Client: The target is a PTS EIIA type-4 domain-containing protein: MNFILAGHGNIAIEMKKSIEMIAGEYTNLHAITFQLGEGIETLKDKYLKIISQSTEQPFIIITDIFSGSPYNAAAMLAMQNGNIEVISGLSLPLCLALLHIDYSSINLEETFEQLNDMKADFIKSFSQLSKNIAKHEEF

The starting nanobody, numbered sequentially along its chain, is: QVQLQESGGGLVQPGGSLRLSCAASGDYLSITFLGWYRQSPGKQRELVATIDSDGDTAHVYSVKGRFTISRENAKNAWYLQMNSLKPEDTGVYYCHALTSRDRSSWGQGTQVTVSS

Predicted complex (target, then binder):
Amino acid sequence: MNFILAGHGNIAIEMKKSIEMIAGEYTNLHAITFQLGEGIETLKDKYLKIISQSTEQPFIIITDIFSGSPYNAAAMLAMQNGNIEVISGLSLPLCLALLHIDYSSINLEETFEQLNDMKADFIKSFSQLSKNIAKHEEF
Amino acid sequence: QVQLQESGGGLVQPGGSLRLSCAASGDYLSITFLGWYRQSPGKQRELVATIDSDGDTAHVYSVKGRFTISRENAKNAWYLQMNSLKPEDTGVYYCHALTSRDRSSWGQGTQVTVSS
């Protein structure tokens, strides 16, 4: 399985570094930038440059913002190529979860469902978790 | 700022047709990309069809051959022609625009219901 990280500015580059700090280096983990003045055409070209090097292999593109240019450029490619999946919400826990899936046992379109209940762990609120803790401490 | 207003939704029988319209106002000349999204009951909002500034279009597989996105520059309007409608096409349809600075604008949505 190949991965492409994409987001506004340099976020994907830094996310790749953070992933590799925790989980070690990956040859199948790529990152692209999206700078001011670039557009969807630029993003499509950056994606295709990476994908063309492994045309028989599936890709998961992980983007920062749903409906932003990185997402929409990736979605346009995925609409024409069944070997591309796109998931928005770029974060360290999401990326680590996706890297640990056994892709040999699933179809590419099943990837998001494999995350299942883990998605609830990507974002937590101290105040929501703490609501039941202080019950015995107040007067 | 760009303002978007959808219209043309409604109740139709399976096999019927609808034409959705998206009218742009405000700073609409800055629009470089437009997409139609839909949100089906109990599902996430999904991209259905797109048109870029070069006029290149893309459609999700489930609507390919049935839906056609188009643009009318003279009216600052975009359309989604929906033919051979199925119950699974039921949902709220949104137009979404990106500007040159990747700023996002959404319409309020229009309901499409495909039911016998």

Consultant: Every structure and outcome here is a computed prediction, with no laboratory measurement behind it.

Client: Binder A58 rests against target M76, and binder L98 against target G68. Would A58->Q with L98->V tighten or loosen the grip on the target?

Consultant: Neither, the prediction suggests, so the starting design remains the current lead. Q58 spreads across target M76, M79 and Q80, while V98 only grazes S67 and N72. Binder D52 and D56 gain salt bridges to target K44, but binder Y37 loses its hydrogen bond to target N72. Gains and losses may cancel.

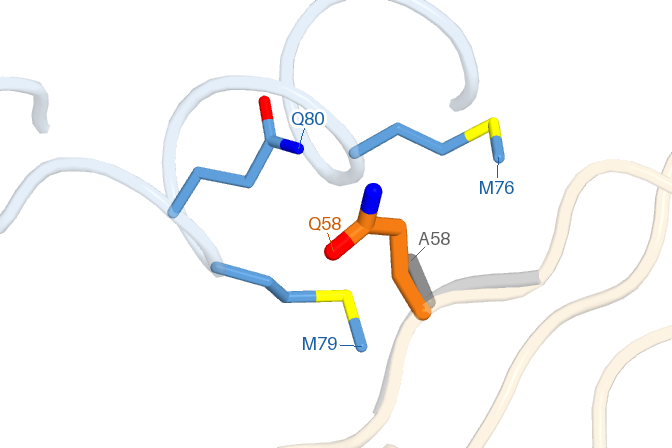
A58->Q beside target M76, M79 and Q80, with the old side chain gray, the new one orange and target residues blue. In every panel, a dashed line is a polar contact in that particular model; the text counts only contacts that most of the models share.

Client: Binder F33 lies against target I40, N72 and M76. Does F33->Y, with L98->P beside target G68, weaken or strengthen the association?

Consultant: It weakens the predicted association, and the mutant cannot be placed reliably. An added hydroxyl may suit that largely nonpolar patch poorly, or proline may distort the binder's CDR3 loop.

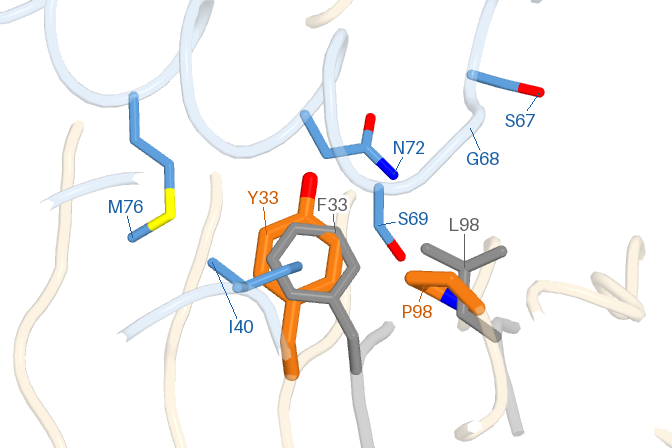
F33->Y and L98->P with target I40, G68, N72 and M76.

Client: In CDR2, binder D52 and D54 sit near target E41, which is also negative. How does D52->E with D54->Y alter the interaction?

Consultant: The modelled interaction is essentially unaltered. E52 forms a salt bridge with target K44 but stays near E41, which Y54 only brushes. Some repulsion probably persists.

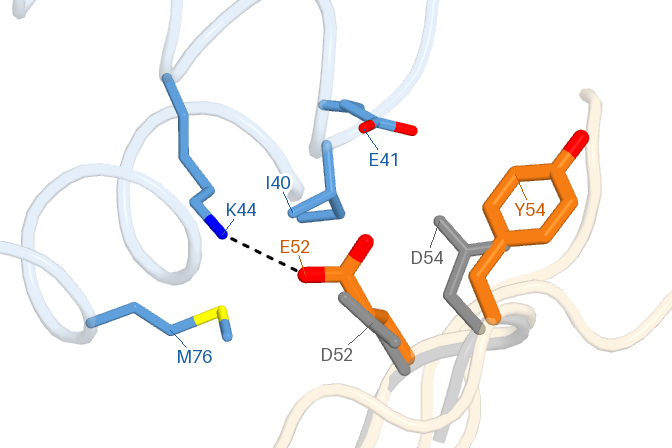
D52->E and D54->Y with target E41 and K44.

Client: Would L98->D alone, at the contact with target G68, tighten or loosen the grip?

Consultant: Loosen it, by prediction, leaving no dependable binding arrangement. A carboxylate there probably sheds water without finding a positive partner in return.

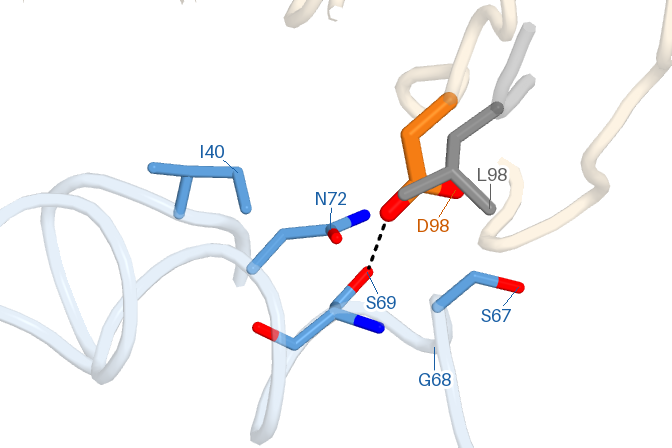
L98->D with target S67, G68, S69 and N72.

Client: Binder F33 covers target I40, N72 and M76, binder S53 has no stable contact, and binder H96 leans on target S67. Does combining F33->Y, S53->N and H96->T weaken or strengthen the association?

Consultant: It greatly weakens the computed association, and the new contacts are uncertain. Both mutants carrying Y33 fare badly, but neither isolates it, and the shorter T96 may also give up packing.

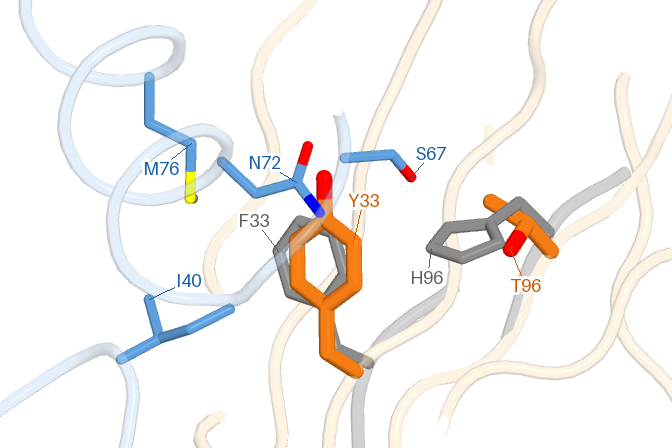
F33->Y and H96->T with target I40, S67, N72 and M76.

Client: Binder D102 hydrogen-bonds to target H8 and to both the side chain and backbone of S69, and rests against F34. How does D102->M alter the interaction, alongside F33->W and H96->Y at the packing sites just described?

Consultant: The predicted interaction is sharply diminished, with no trustworthy placement. Methionine cannot reproduce aspartate's hydrogen bonds, and the larger rings may crowd their sites. Any of these could contribute.

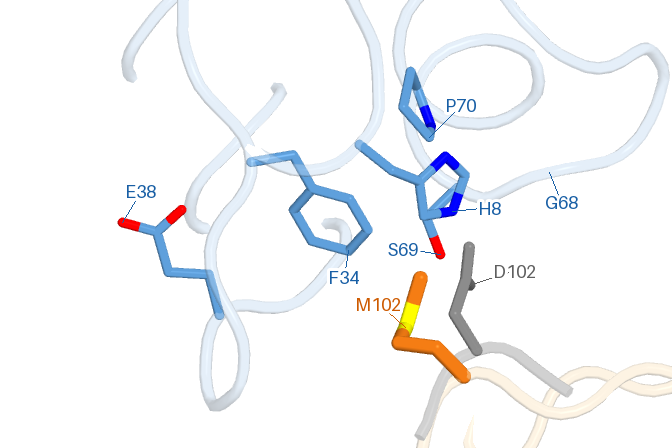
D102->M, laid onto the earlier design's pose, with target H8, F34 and S69.

Client: Binder H59, in CDR2, just grazes target M79. Would H59->F tighten or loosen the grip?

Consultant: Tighten it, in the prediction, and this mutant becomes the current lead. F59 still only grazes M79, while binder D52 gains a salt bridge to target K44. The benefit may be indirect, through how the loop sits.

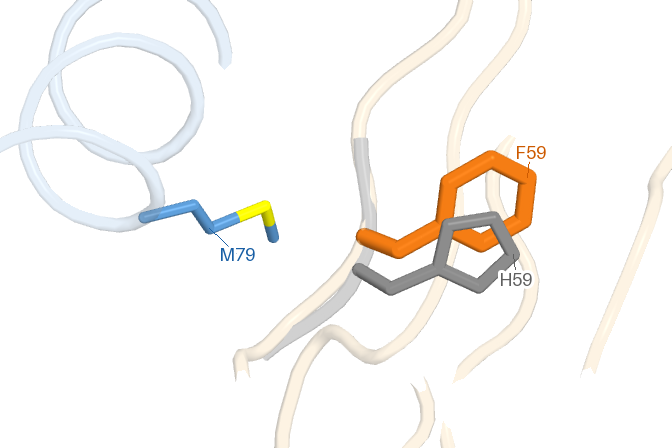
H59->F beside target M79.

Client: Binder L98 now rests on target G68 and S69. Does L98->I weaken or strengthen the association?

Consultant: It is predicted to do neither, so leucine stays. I98 makes only glancing contact with target S67, S69 and N72, suggesting that leucine's particular packing adds little.

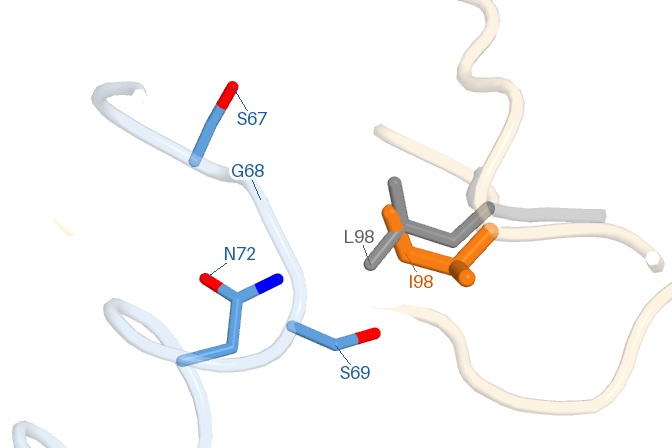
L98->I with target S67, G68, S69 and N72.

Client: Binder F33 covers target I40, N72 and M76, binder D56 skims target K44 and M76, and binder F59 skims target M79. How do F33->L, D56->E and F59->T together alter the interaction?

Consultant: They leave the computed interaction about the same and are not kept. L33 covers the same patch, so an aromatic ring may be dispensable. E56 has no lasting contact, and T59 still skims M79. Binder H96 gains a hydrogen bond to target S67 while binder D52 loses its salt bridge, among other shifts that may balance out.

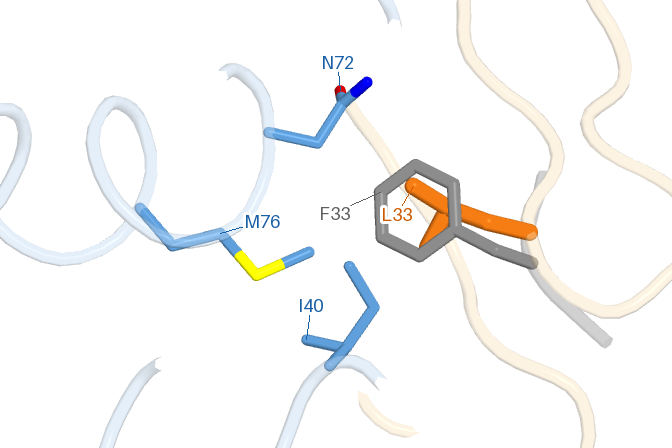
F33->L with target I40, N72 and M76.

Client: Binder F59 brushes target M79, binder L98 meets target G68 and S69, and binder R101 has no regular partner. Would F59->H, L98->V and R101->P tighten or loosen the grip?

Consultant: Loosen it, as modelled. H59 and V98 touch the target only lightly, P101 makes no stable contact, and binder Y37 loses its packing against target S67. Undoing the earlier gain at 59 may matter, as may proline's constraint next to binder D102.

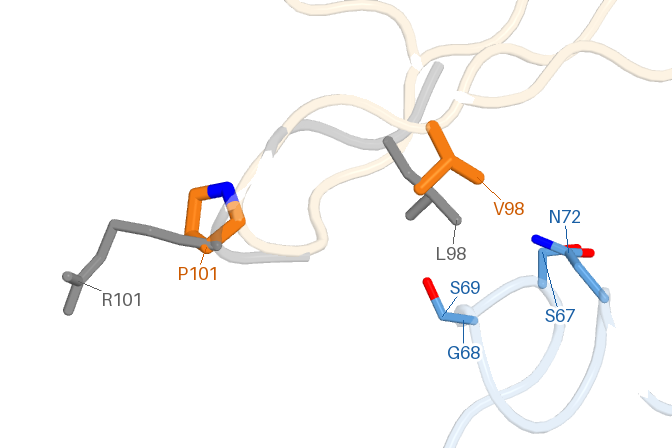
L98->V and R101->P with target S67, G68, S69 and N72.

Client: Does F59->W, at that light contact with target M79, weaken or strengthen the association?

Consultant: It weakens the expected association. W59 engages M79 no more closely, and binder D56 now lies near the like charge of target E41. The bulkier ring may shift CDR2 unfavorably.

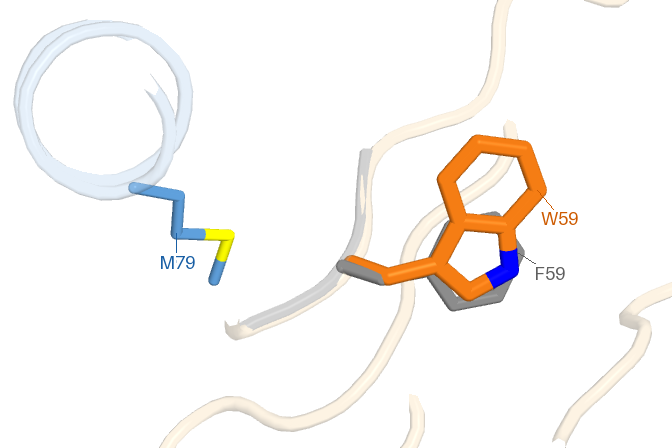
F59->W beside target M79.

Client: Binder F33 sits on the patch around target M76, binder H96 on target S67, and binder D102 against target H8, F34 and S69. How do F33->Q, H96->S and D102->L alter the interaction?

Consultant: The predicted interaction is greatly diminished, and no reliable arrangement emerges. Leucine resembles aspartate in shape, but its side chain cannot hydrogen-bond. That is a plausible cause, though lost packing at 33 and 96 could also count.

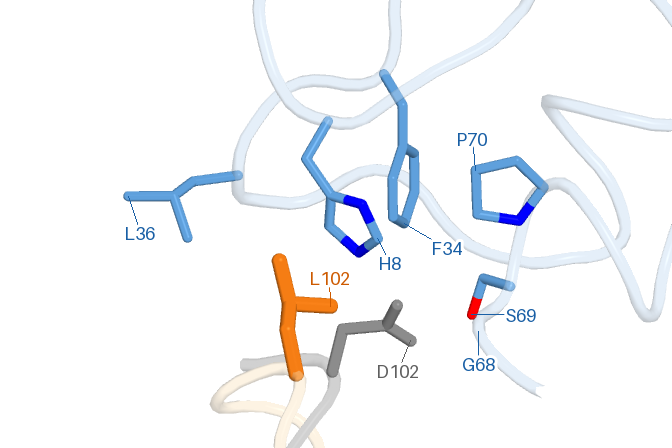
D102->L, laid onto the earlier design's pose, with target H8, F34 and S69.

Client: Binder S53 scarcely reaches target E41. Would S53->H tighten or loosen the grip?

Consultant: Likely neither, according to the prediction, so serine stays. H53 finds no consistent partner, which fits a position at the interface's edge.

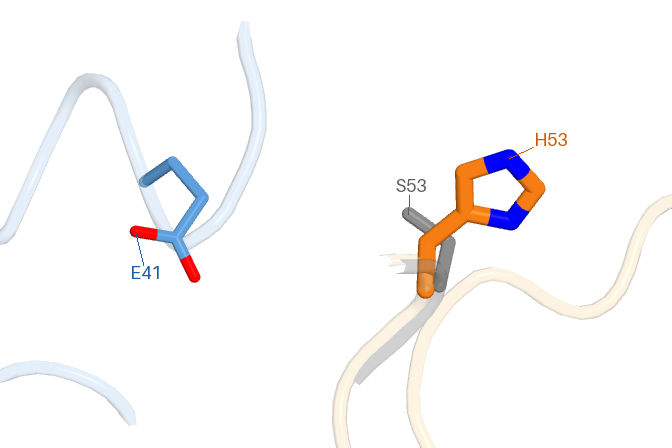
S53->H with target E41.

Client: Binder D56 skims target K44 and M76, binder A58 rests on M76, and binder D102 bonds to target H8 and S69. Does combining D56->F, A58->P and D102->G weaken or strengthen the association?

Consultant: It severely weakens the modelled association, leaving the placement uncertain. Glycine removes the carboxylate, and proline may disturb CDR2. This is another large loss with D102 replaced, though always alongside other replacements.

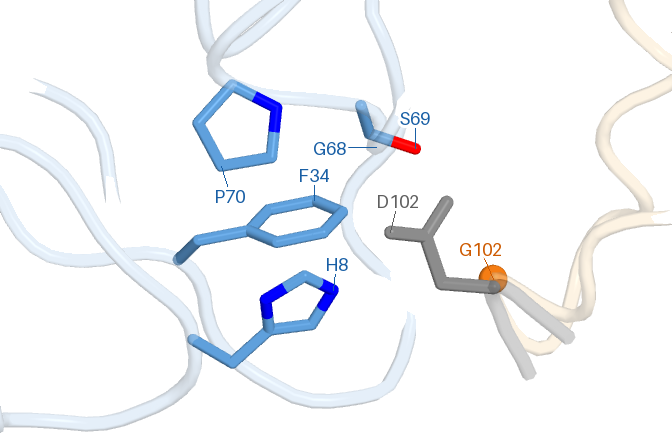
D102->G with target H8, F34 and S69.

Client: Binder D54 presses against the like-charged target E41, binder F59 grazes target M79, and binder L98 lies on target G68 and S69. How do D54->S, F59->H and L98->N alter the interaction?

Consultant: The predicted interaction is enhanced, and all three replacements pass into the current lead. N98 hydrogen-bonds to target N72 and the backbone of S67. S54 lightly touches E41 without the repulsion, H59 still grazes M79, and binder T50 gains packing on target M76. A neutral amide probably suits the polar site at 98, though charge relief at 54 may share the credit.

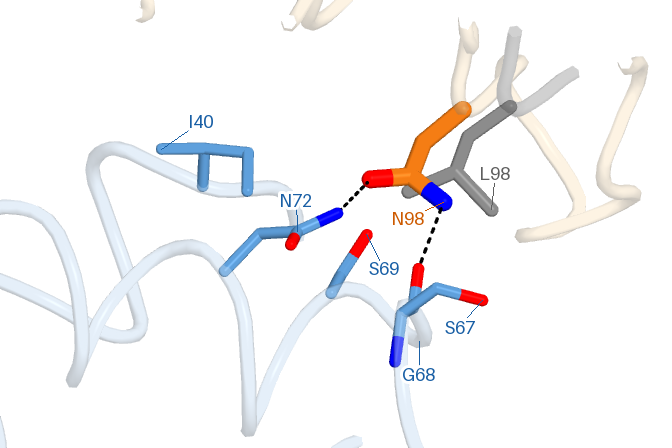
L98->N with target S67, G68, S69 and N72.

Client: Binder N98 holds those bonds to target S67 and N72, and binder S104 just brushes S67. Would N98->D with S104->E tighten or loosen the grip?

Consultant: Loosen it greatly, by prediction. D98 loses the hydrogen bonds, E104 only skims target F66 and S67, and binder D102 loses packing on target S69. Aspartate lacks asparagine's hydrogen-bond donor and is also unfavorable alone in place of leucine, making it the likelier cause.

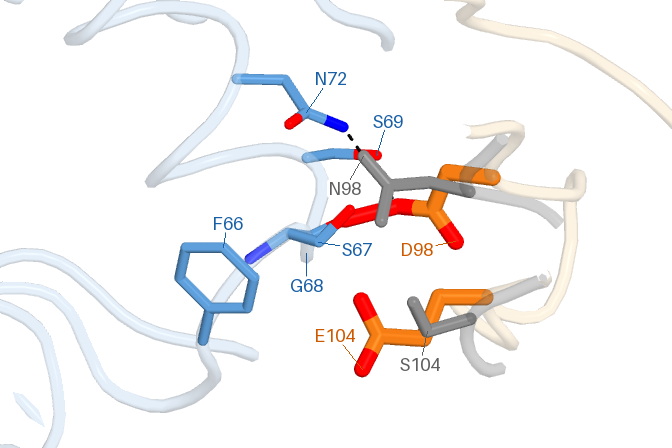
N98->D and S104->E with target F66, S67, S69 and N72, the old binder laid onto the new pose.

Client: Binder L29, in CDR1, has no stable target contact. Does L29->D, paired with S104->E at the light contact with target S67, weaken or strengthen the association?

Consultant: It strengthens the computed association, and both join the current lead. With binder N98 retained, E104 hydrogen-bonds to target S67, which plausibly explains the gain. D29 has no stable contact either, so any contribution from it is unexplained.

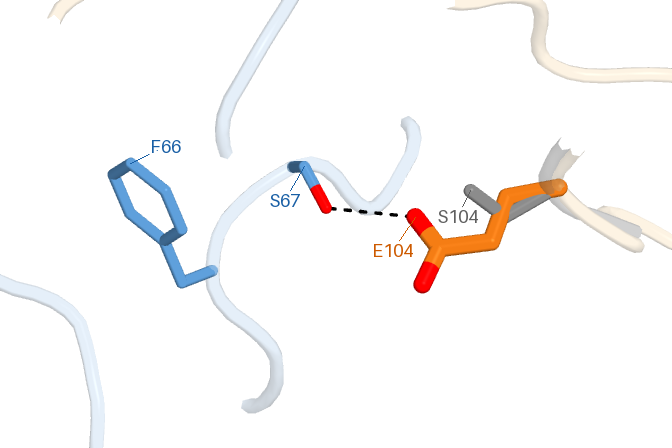
S104->E with target F66 and S67.

Client: Binder H59 still grazes target M79. How does H59->Y alter the interaction?

Consultant: The predicted interaction is about unaltered, so histidine stays. Y59 also just grazes M79, and a new hydrogen bond from the backbone of binder T57 to target Q80 brings no evident benefit.

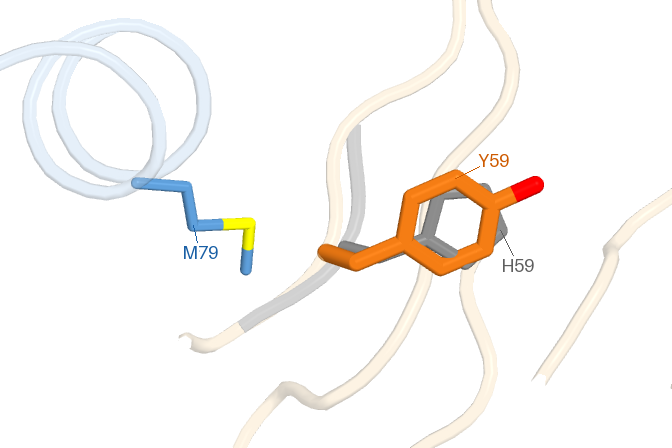
H59->Y beside target M79.

Client: Which design is best overall?

Consultant: The one carrying L29->D, D54->S, L98->N and S104->E. Its interface is confidently modelled, and it is predicted to bind far better than the start: QVQLQESGGGLVQPGGSLRLSCAASGDYDSITFLGWYRQSPGKQRELVATIDSSGDTAHVYSVKGRFTISRENAKNAWYLQMNSLKPEDTGVYYCHANTSRDRESWGQGTQVTVSS

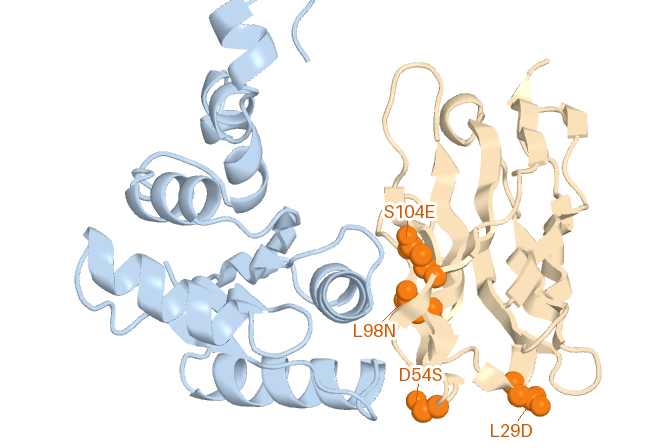
The whole final complex, target pale blue and binder pale orange, with side chains that differ from the start as orange spheres.

Client: What does this target want from a binder?

Consultant: The predictions favor a CDR3 that hydrogen-bonds to the target's loops. Binder D102 engages target H8 and S69, a neutral amide at binder 98 links target S67 and N72, and binder E104 also reaches S67. Binder H96 and W106 pack against that same serine, while binder Y37 meets target F66 and N72.

On the helices, they favor nonpolar cover: phenylalanine, or perhaps leucine, at binder 33 over target I40 and M76, and binder L47, A58 and V60 around target M79. Binder D52 and D56 pair with target K44, and neutral binder S54 hydrogen-bonds to target E41 in the final complex. The framework positions are never varied, so their importance is inferred from contacts alone.

They disfavor aspartate at binder 98 and tryptophan at 59. On evidence from combined replacements only, they also caution against removing D102, replacing H96, putting tyrosine, tryptophan or glutamine at 33, and adding proline to the binding loops.